# Reading a nanobody interface with an ArsR family regulator

The target is an ArsR family transcriptional regulator from Haloferax sulfurifontis, and the sequence here may cover just one domain of it.

Target sequence: MAMDLEYDGGGSSENALEKLLTPVSKVSILRALLDARVPMNPTDICETAGLSKNAWYDNAEDLIDLGAVKKVGDAGNSPIYMANRENELVRALERVYDIAAARDRDDPADKAMLDVPDELLSDDG

Its site is a set of helices and loops that mixes acidic residues (D35, E94, D98, D110), basic ones (R37, R95, R105) and a hydrophobic pair, M113 and L114. The binder is a nanobody of 124 residues.

Starting design: QVQLVESGGGLVQAGDSLRLACAASGITDGIRTMGWFRQAPGKEREYIARIYWSDGIAYYADSVKGRYTISRDNAKNTAYLQMNSLKPEDTANYYCAALVAILVGGKSELRLYWGQGTQVTVSS

Here is the predicted structure of the unmutated complex.
């Protein structure tokens, strides 16, 4: 079934991929952590991801439970987190992000170094 | 900062094999892809091959498919290009490239770095 009944709230019974990618705020959070390469607190994560302050708290449990995001310490009173690159799902998503980013590049060398199929490189024009 | 140094170029005969190496140094923990390009005199730079750093999956341009193999050694931060059945048309300056995630103003960007090149000349 393409649609799940997880609309009841957090802690849905989605499969691991659906749980990691829904809602889209999780995609934005994970991208921000992968791009930062330094630990961030929730405020910095949301600011980097372009999200409201509550987006971290609404989504963090699933990301942590799936092992996509890990707490790595505290900076003052704030916990700090990183993307978990030892997780195979995280590494695969990093490649997906890199391929998607190629559509924003103009340099043929950049595009060749990213895994972009020819049929996705332009508007067919 | 990432620095790339190519080695292994030289003069060979048609039909010979040659192995190029590209050693990356500096801040290398962000390397996503390494690859090879070449430029013959009077021609535009041509993509040859790339390899994803995390899993070693490689891709090739049609012009070299079946004759060239790209590989990597993560421990040495080095990519290799094995070139077999060389032809005079393969004569070019060969450039290593690396696509690296770096921090700019607290944000990660993918940036392309280039080596200085190593000359391969294939005589008939």
């Amino acid at each position: 079934m393409a649609m799940d009944l997880e609309y009841d709230g957090g802690g849905s019974s989605e499969n691991a991929l659906e749980k990691l990618l829904t809602p889209v705020s999780k995609v934005s959070i994970l991208r921000a952590l992968l791009d930062a390469r330094v630990p961030m607190n929730p405020t910095d994560i949301c600011e980097t991801a372009g999200l409201s302050k509550n987006a971290w708290y609404d989504n963090a449990e699933d990301l942590i439970d799936l092992g996509a995001v890990k707490k790595v310490g505290d900076a003052g009173n704030s916990p700090i987190y990183m993307a978990n690159r030892e997780n195979e799902l995280v590494r695969a998503l990093e490649r997906v992000y890199d391929i998607a980013a190629a559509r924003d590049r103009d340099d043929p060398a950049d595009k060749a170094m990213l895994d972009v199929p020819d049929e996705l490189l332009s508007d067919d024009g | 900062q990432v620095q790339l140094v190519e080695s292994g170029g030289g003069l060979v005969q048609a039909g010979d094999s040659l192995r190029l190496a590209c050693a990356a140094s500096g801040i290398t923990d962000g390397i996503r892809t390494m690859g090879w390009f070449r430029q013959a005199p009077g021609k535009e730079r041509e993509y040859i091959a790339r390899i994803y750093w995390s899993d070693g999956i490689a891709y090739y341009a049609d012009s070299v498919k079946g004759r060239y193999t790209i590989s990597r050694d993560n421990a040495k931060n080095t990519a290799y290009l094995q070139m077999n059945s060389l032809k005079p048309e393969d004569t070019a300056n060969y450039y290593c490239a690396a696509l690296v995630a770096i921090l700019v103003g607290g944000k990660s960007e993918l940036r392309l770095y280039w080596g200085q090149g190593t000359q391969v000349t294939v005589s008939s």

Numbering runs sequentially along each chain, without an antibody scheme. Every structure and outcome here is a computed prediction that no experiment has checked. Each round makes swaps in the incumbent, the best design so far, and is judged against it.

## Round 1: Y52R and K107R

Are Y52R and K107R predicted to reduce the binder's affinity? Yes, it seems to decrease.

Binder Y52, in CDR2, lies against target R95 and D115, while binder K107, in CDR3, has no lasting contact. The variant cannot be placed reliably. An arginine beside target R95 could be repelled, but the two swaps cannot be separated.

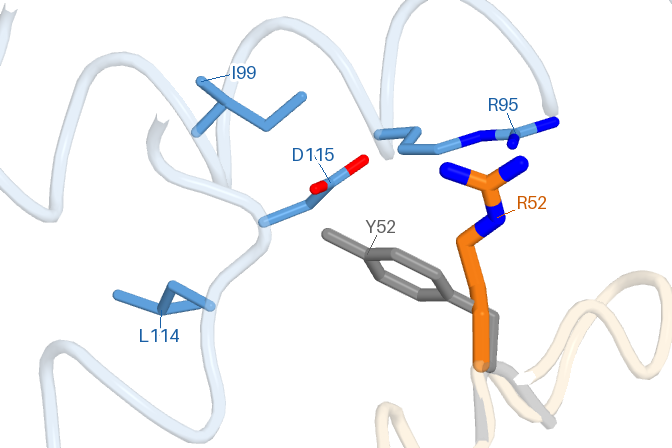
Y52R is overlaid on the earlier pose near target R95 and D115, with the old side chain gray, the new one orange and target residues blue. These views use one predicted model apiece and draw its polar contacts as dashes; the discussion ignores those that don't recur across predictions.

## Round 2: S54N

Does S54N make the binder less effective in the model? No, it looks about equally effective.

Binder S54, in CDR2, has no steady partner, and asparagine only grazes target R37 and R85. Binder Y59 loses its packing on target D115, with little apparent consequence. The incumbent stays.

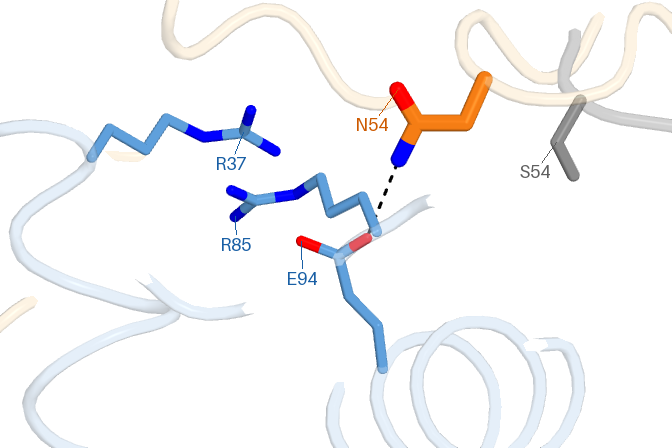
S54N is shown with target R37, R85 and E94.

## Round 3: R32W and L110W

Do R32W and L110W improve predicted recognition of the target? No, recognition worsens.

Binder R32, in CDR1, forms salt bridges with target E94 and D98, and the backbone of binder L110, in CDR3, hydrogen-bonds to target R105. With both tryptophans, no dependable pose emerges. Lost charge pairing and added bulk are both plausible causes.

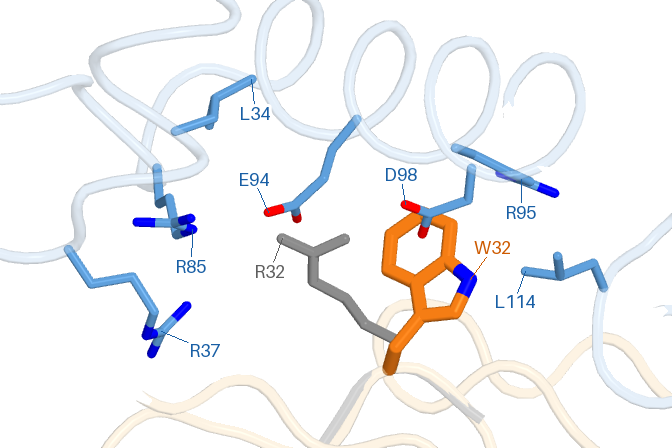
R32W is overlaid on the earlier pose near target R85, E94 and D98.

## Round 4: D29S and L99M

True or false: the variant with D29S and L99M is expected to outbind the incumbent. True, and by a wide margin.

In CDR1, binder D29 gives up a salt bridge with target R37, and the serine merely brushes target A36. In CDR3, binder L99 packs on target M113 and L114, whereas the more flexible methionine packs on D110 and L114. The pose shifts: binder S108 gains a hydrogen bond to target D35, and binder R32 moves clear of the like-charged target R85.

The better fit may come from this reseating, though neither swap can claim it alone. Both are carried forward.

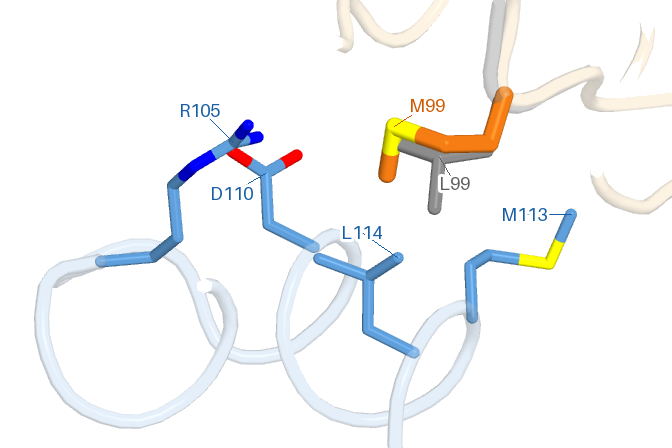
L99M is shown near target D110, M113 and L114, with the old binder laid onto the new pose.

## Round 5: R32I and Y59L

Should we expect R32I and Y59L to reduce affinity? Yes, the prediction is a decrease.

Binder R32 now pairs with target D35 as well as E94 and D98. Isoleucine cannot form those salt bridges and rests on target R37 instead. In CDR2, binder Y59 packs on target V116, while leucine hardly reaches D115. Leaving the acidic cluster without its partner is a likely cost, though Y59L may contribute.

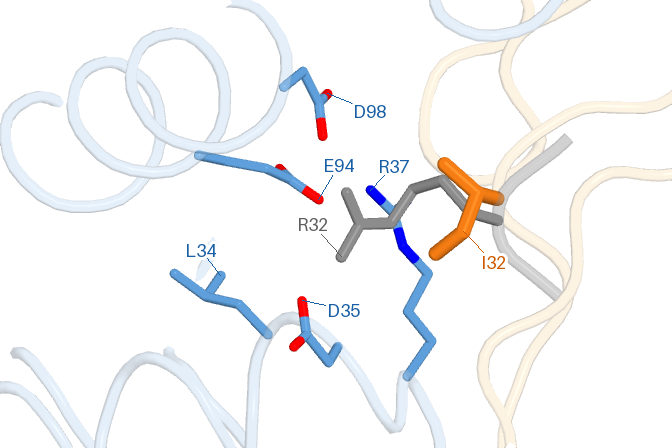
R32I is shown with target D35, R37, E94 and D98.

## Round 6: R50M and S108L

Do R50M and S108L leave the binder less effective at binding? Yes, as modelled.

Binder R50, in CDR2, hydrogen-bonds to the target backbone at A112 and D115. Methionine keeps only the packing on target M113, although it removes a like charge near target R95. In CDR3, binder S108 trades its hydrogen bond to target D35 for leucine's packing on D35, A36 and T48. Hydrophobic contact apparently fails to repay the lost hydrogen bonds.

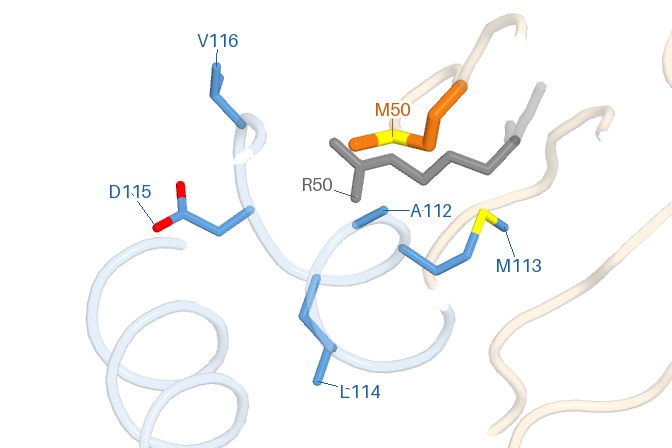
R50M is shown with target A112, M113 and D115.

## Round 7: L112F

Does L112F confer better recognition in the prediction? No, recognition worsens.

Binder L112, in CDR3, packs on target A109, D110 and M113, and phenylalanine meets the same residues. The contacts do not explain the decline.

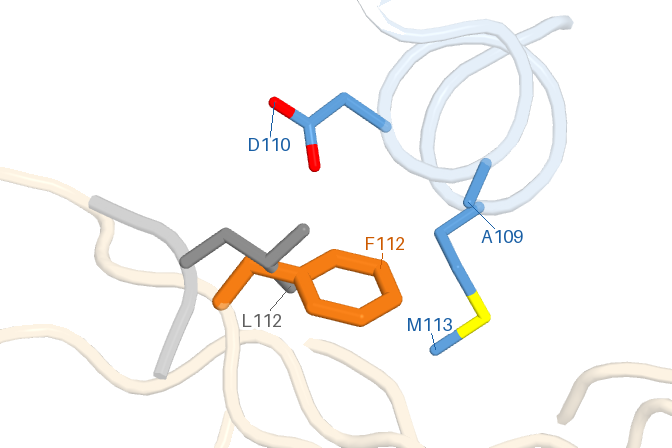
L112F is shown with target A109, D110 and M113.

## Round 8: L110E

True or false: the L110E variant is predicted to bind better than the incumbent. False, it would fall far short.

Binder L110's hydrogen bond to target R105 uses the backbone, which glutamate also has, yet the variant finds no convincing pose. The side chain evidently matters. Perhaps this spot needs a nonpolar group, and a negative charge near target D35 and D98 could be especially unwelcome.

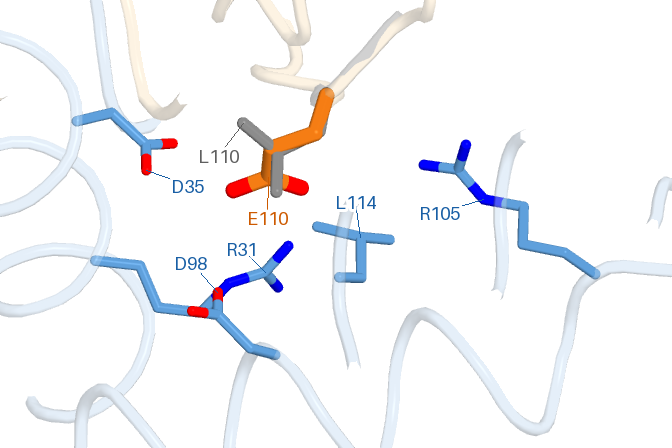
L110E is overlaid on the earlier pose near target D35, D98 and R105.

## Round 9: Y52K and L112R

Do Y52K and L112R reduce the computed affinity? Yes, it seems to drop sharply.

Binder Y52 packs on target R95 and hydrogen-bonds to R95 and D98, while binder L112 covers target A109, D110 and M113. The variant's placement is uncertain. Lysine would bring positive charge toward target R95, and arginine would put a charge on a largely nonpolar patch. Either could be responsible.

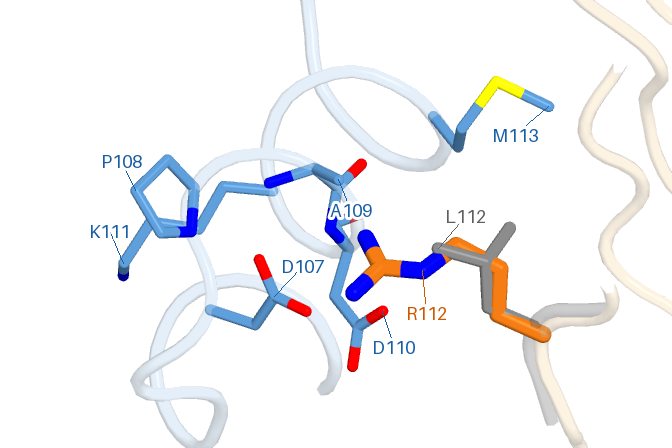
L112R is overlaid on the earlier pose near target A109, D110 and M113.

## Round 10: G30N and M99Y

Are G30N and M99Y expected to make the binder less effective? Yes, less effective.

Binder G30, in CDR1, only skims target D35 and R37, whereas asparagine hydrogen-bonds to target R85 and the backbone of D35 and A36. Tyrosine at binder position 99 keeps methionine's packing partners, adds target R105 and M113, and hydrogen-bonds to R105 and D110.

Binder R32 does return to the vicinity of target R85, but the contacts offer no clear explanation. A busier interface need not be a better one.

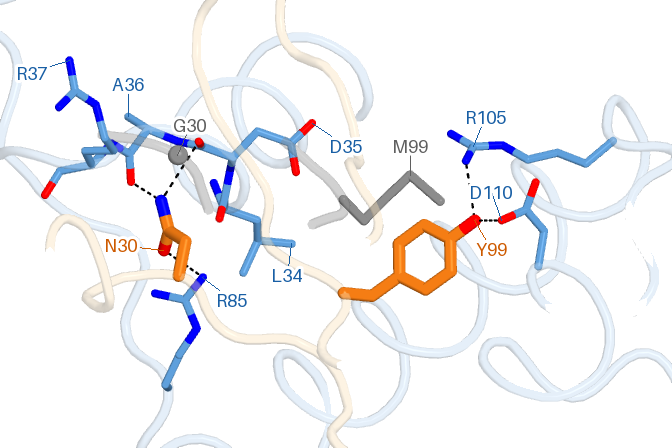
M99Y and G30N are shown with target D35, A36, R85, R105 and D110.

## Round 11: R32Q

Does R32Q improve modelled recognition? No, recognition becomes far worse.

Glutamine is long and polar, but it lacks the charge with which binder R32 engages target D35, E94 and D98, and the model no longer settles on a pose. This swap isolates the position. Together with the tryptophan and isoleucine variants, it suggests that the acidic cluster needs a positive partner.

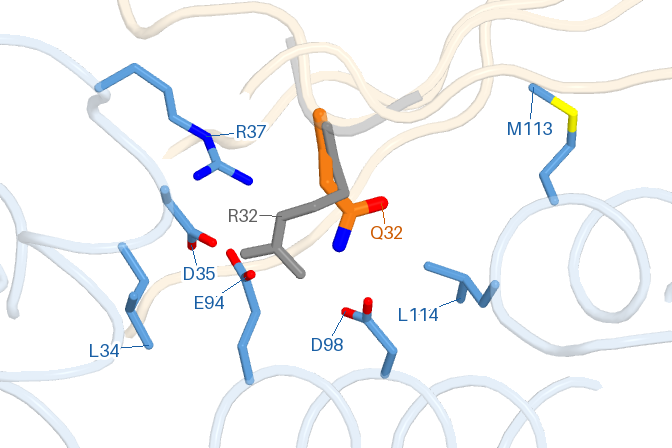
R32Q is overlaid on the earlier pose near target D35, E94 and D98.

## Round 12: L103N

True or false: L103N would outperform the incumbent in predicted binding. False, the two would roughly tie.

Binder L103, in CDR3, packs on target T48, which asparagine scarcely meets. Meanwhile, binder G30 gains a backbone-to-backbone hydrogen bond with target D35. The leucine's contact seems dispensable, or its loss is offset. The incumbent stays.

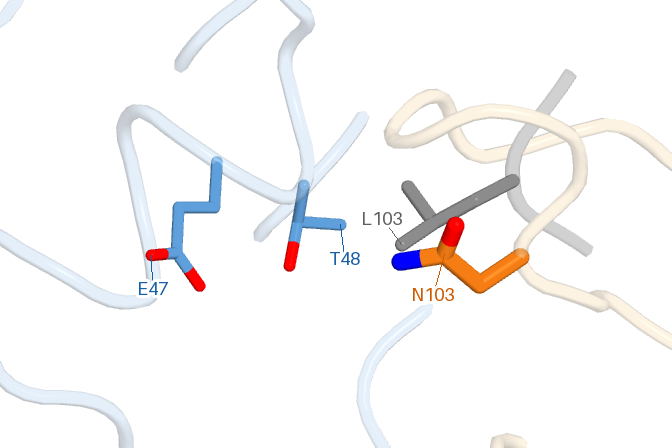
L103N is shown with target E47 and T48.

## Round 13: S29W and R50K

Are S29W and R50K predicted to reduce affinity? No, affinity seems to increase.

Where binder S29 only brushes target A36, tryptophan packs on A36 and M40, and its backbone hydrogen-bonds to that of target R37. Lysine at binder position 50 preserves arginine's hydrogen bonds to the target backbone at A112 and D115 and its packing on M113, without the close approach to target R95.

New nonpolar packing and reduced repulsion could both help, and their shares are unknown. Both swaps join the incumbent.

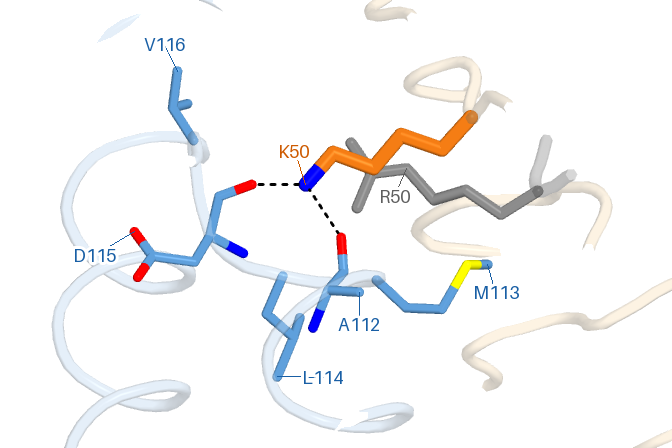
R50K is shown with target A112, M113 and D115.

## Round 14: S108M and L112R

Do S108M and L112R render the binder less effective in the model? Yes, much less effective.

Binder S108 now hydrogen-bonds to target D35 and, backbone to backbone, to T48, while binder L112 still covers target A109, D110 and M113. The variant has no trustworthy pose. Methionine lacks serine's hydroxyl, and arginine gives up a nonpolar side chain. L112R has appeared in both this steep decline and round 9, but never alone.

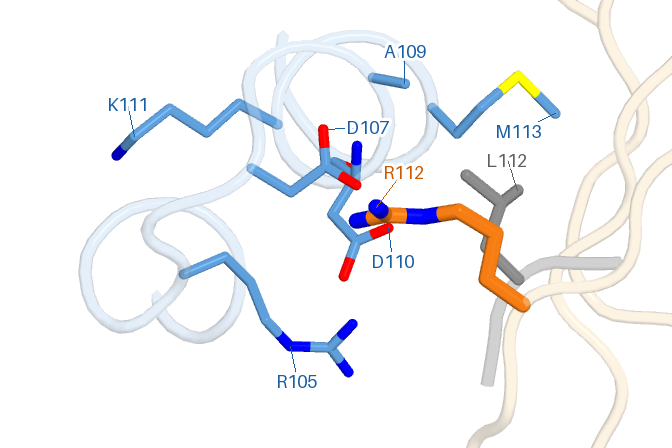
L112R is overlaid on the earlier pose near target R105, A109, D110 and M113.

## Round 15: L112F

Does L112F, made in the current incumbent, improve predicted recognition? No, recognition is about unchanged.

Phenylalanine again matches leucine's packing on target A109, D110 and M113, and binder M99 gains contact with target R105. The same swap did worse in round 7, so its effect may depend on the rest of the binder. Leucine stays.

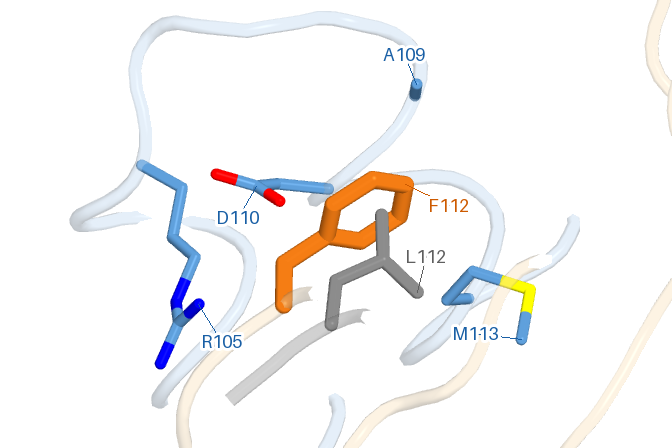
L112F is shown with target R105, A109, D110 and M113.

## Round 16: L110Q

True or false: the L110Q variant is expected to beat the incumbent at binding. False, it would do far worse.

Glutamine retains the backbone hydrogen bond to target R105. Elsewhere, binder W29 loses its packing on target M40, and binder S108 loses its backbone bond to target T48. Since glutamine is neutral, charge alone cannot account for the results at this position. Leucine's nonpolar shape may help seat the binder.

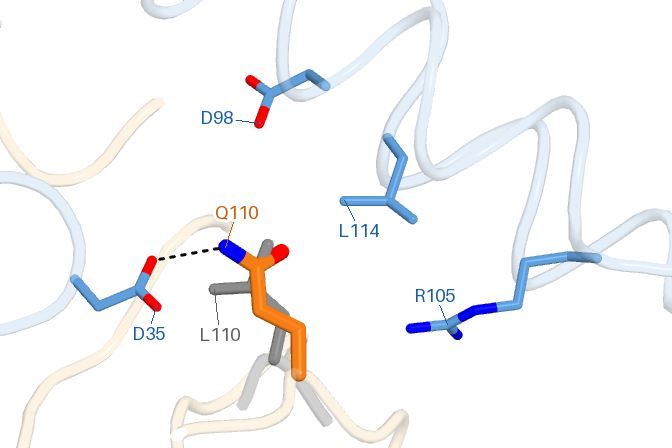
L110Q is shown with target D35, D98, R105 and L114.

## Round 17: G35F

Does G35F reduce the binder's computed affinity? No, affinity seems to increase.

Binder G35, in CDR1, makes only glancing contact with target M113, and phenylalanine has no steady target contact at all. The pose shifts, however. Binder R32 gains packing on target Y97, despite nearing R85 again, and binder M99 gains target A101. Binder T33 loses its hydrogen bond to the backbone of target M113, and binder F37 leaves target A109 and A112.

The ring probably acts indirectly, by reshaping the binding face. G35F is carried forward.

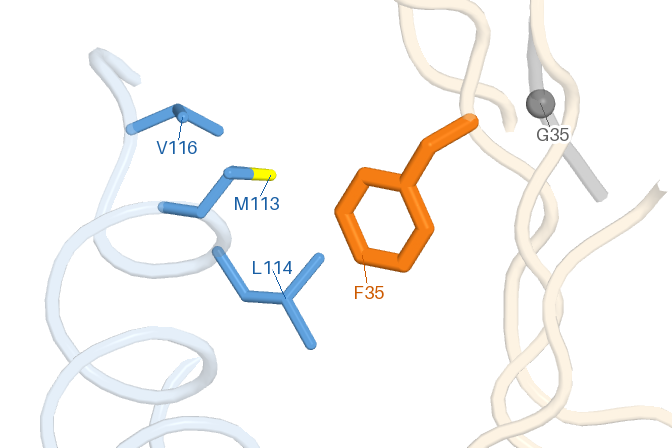
G35F is shown with target M113, L114 and V116.

## Round 18: S108P

Is S108P predicted to make the binder less effective? Yes, far less effective.

Binder S108 hydrogen-bonds to target D35 and the backbone of T48. Proline has neither a hydroxyl nor a backbone NH, and it restricts the loop's shape. No reliable pose remains. Like the leucine and methionine variants, this is consistent with a need for a small hydrogen-bonding residue.

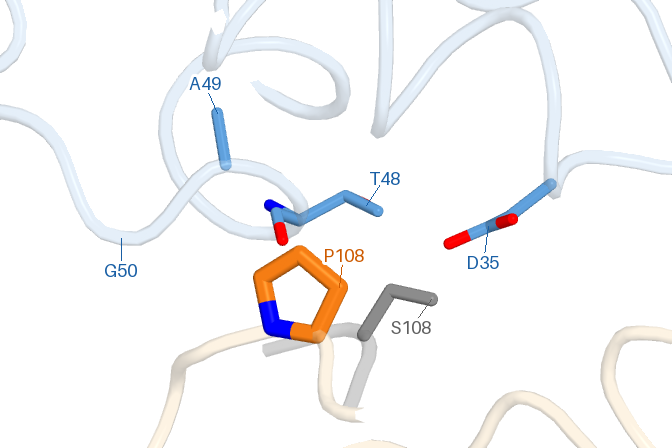
S108P is overlaid on the earlier pose near target D35 and T48.

## The final design and what the target wants

The best design comes from round 17 and carries D29W, G35F, R50K and L99M relative to the start. It is predicted to bind far better than the starting design, and its interface is modelled with confidence.

Final design: QVQLVESGGGLVQAGDSLRLACAASGITWGIRTMFWFRQAPGKEREYIAKIYWSDGIAYYADSVKGRYTISRDNAKNTAYLQMNSLKPEDTANYYCAAMVAILVGGKSELRLYWGQGTQVTVSS

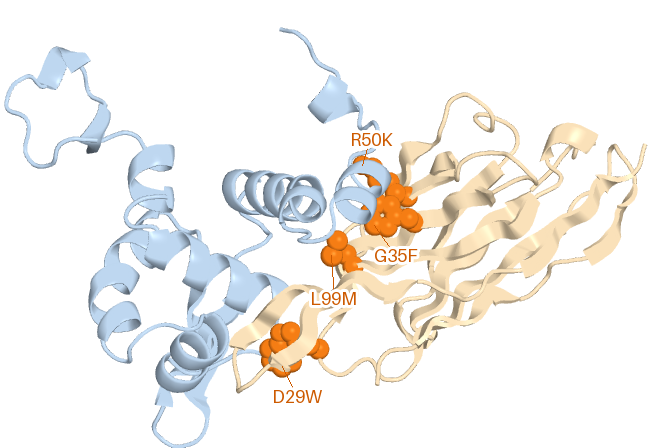
The whole final complex shows the target in pale blue, the binder in pale orange and the side chains that differ from the start as orange spheres.

The clearest preferences come from single swaps. The predictions favor arginine at binder position 32, facing target E94 and D98, and serine at 108, bonding to target D35 and the backbone of T48. They favor leucine at binder position 110, which in the final pose packs on target Y97 and A101. Phenylalanine at binder position 35 helps, apparently through the pose.

Paired swaps give softer support for tryptophan at binder position 29, on target A36 and M40, and methionine at 99, on target A101 and R105. The same goes for tyrosine at binder position 52, against target R95 and D98, and lysine at 50, although that lysine has no steady contact in the final pose. Binder position 112, on target R105, D110 and L114, seems to suit leucine, with phenylalanine no better. Binder D55 pairs with target R95, and framework residues F37, R45 and W114 cover target M113, but none of these is tested.

The predictions argue against removing the charge at binder position 32, putting glutamate or glutamine at 110, or placing proline at 108. Less certainly, they disfavor positive residues at 52 and 112 and larger hydrophobic ones at 108.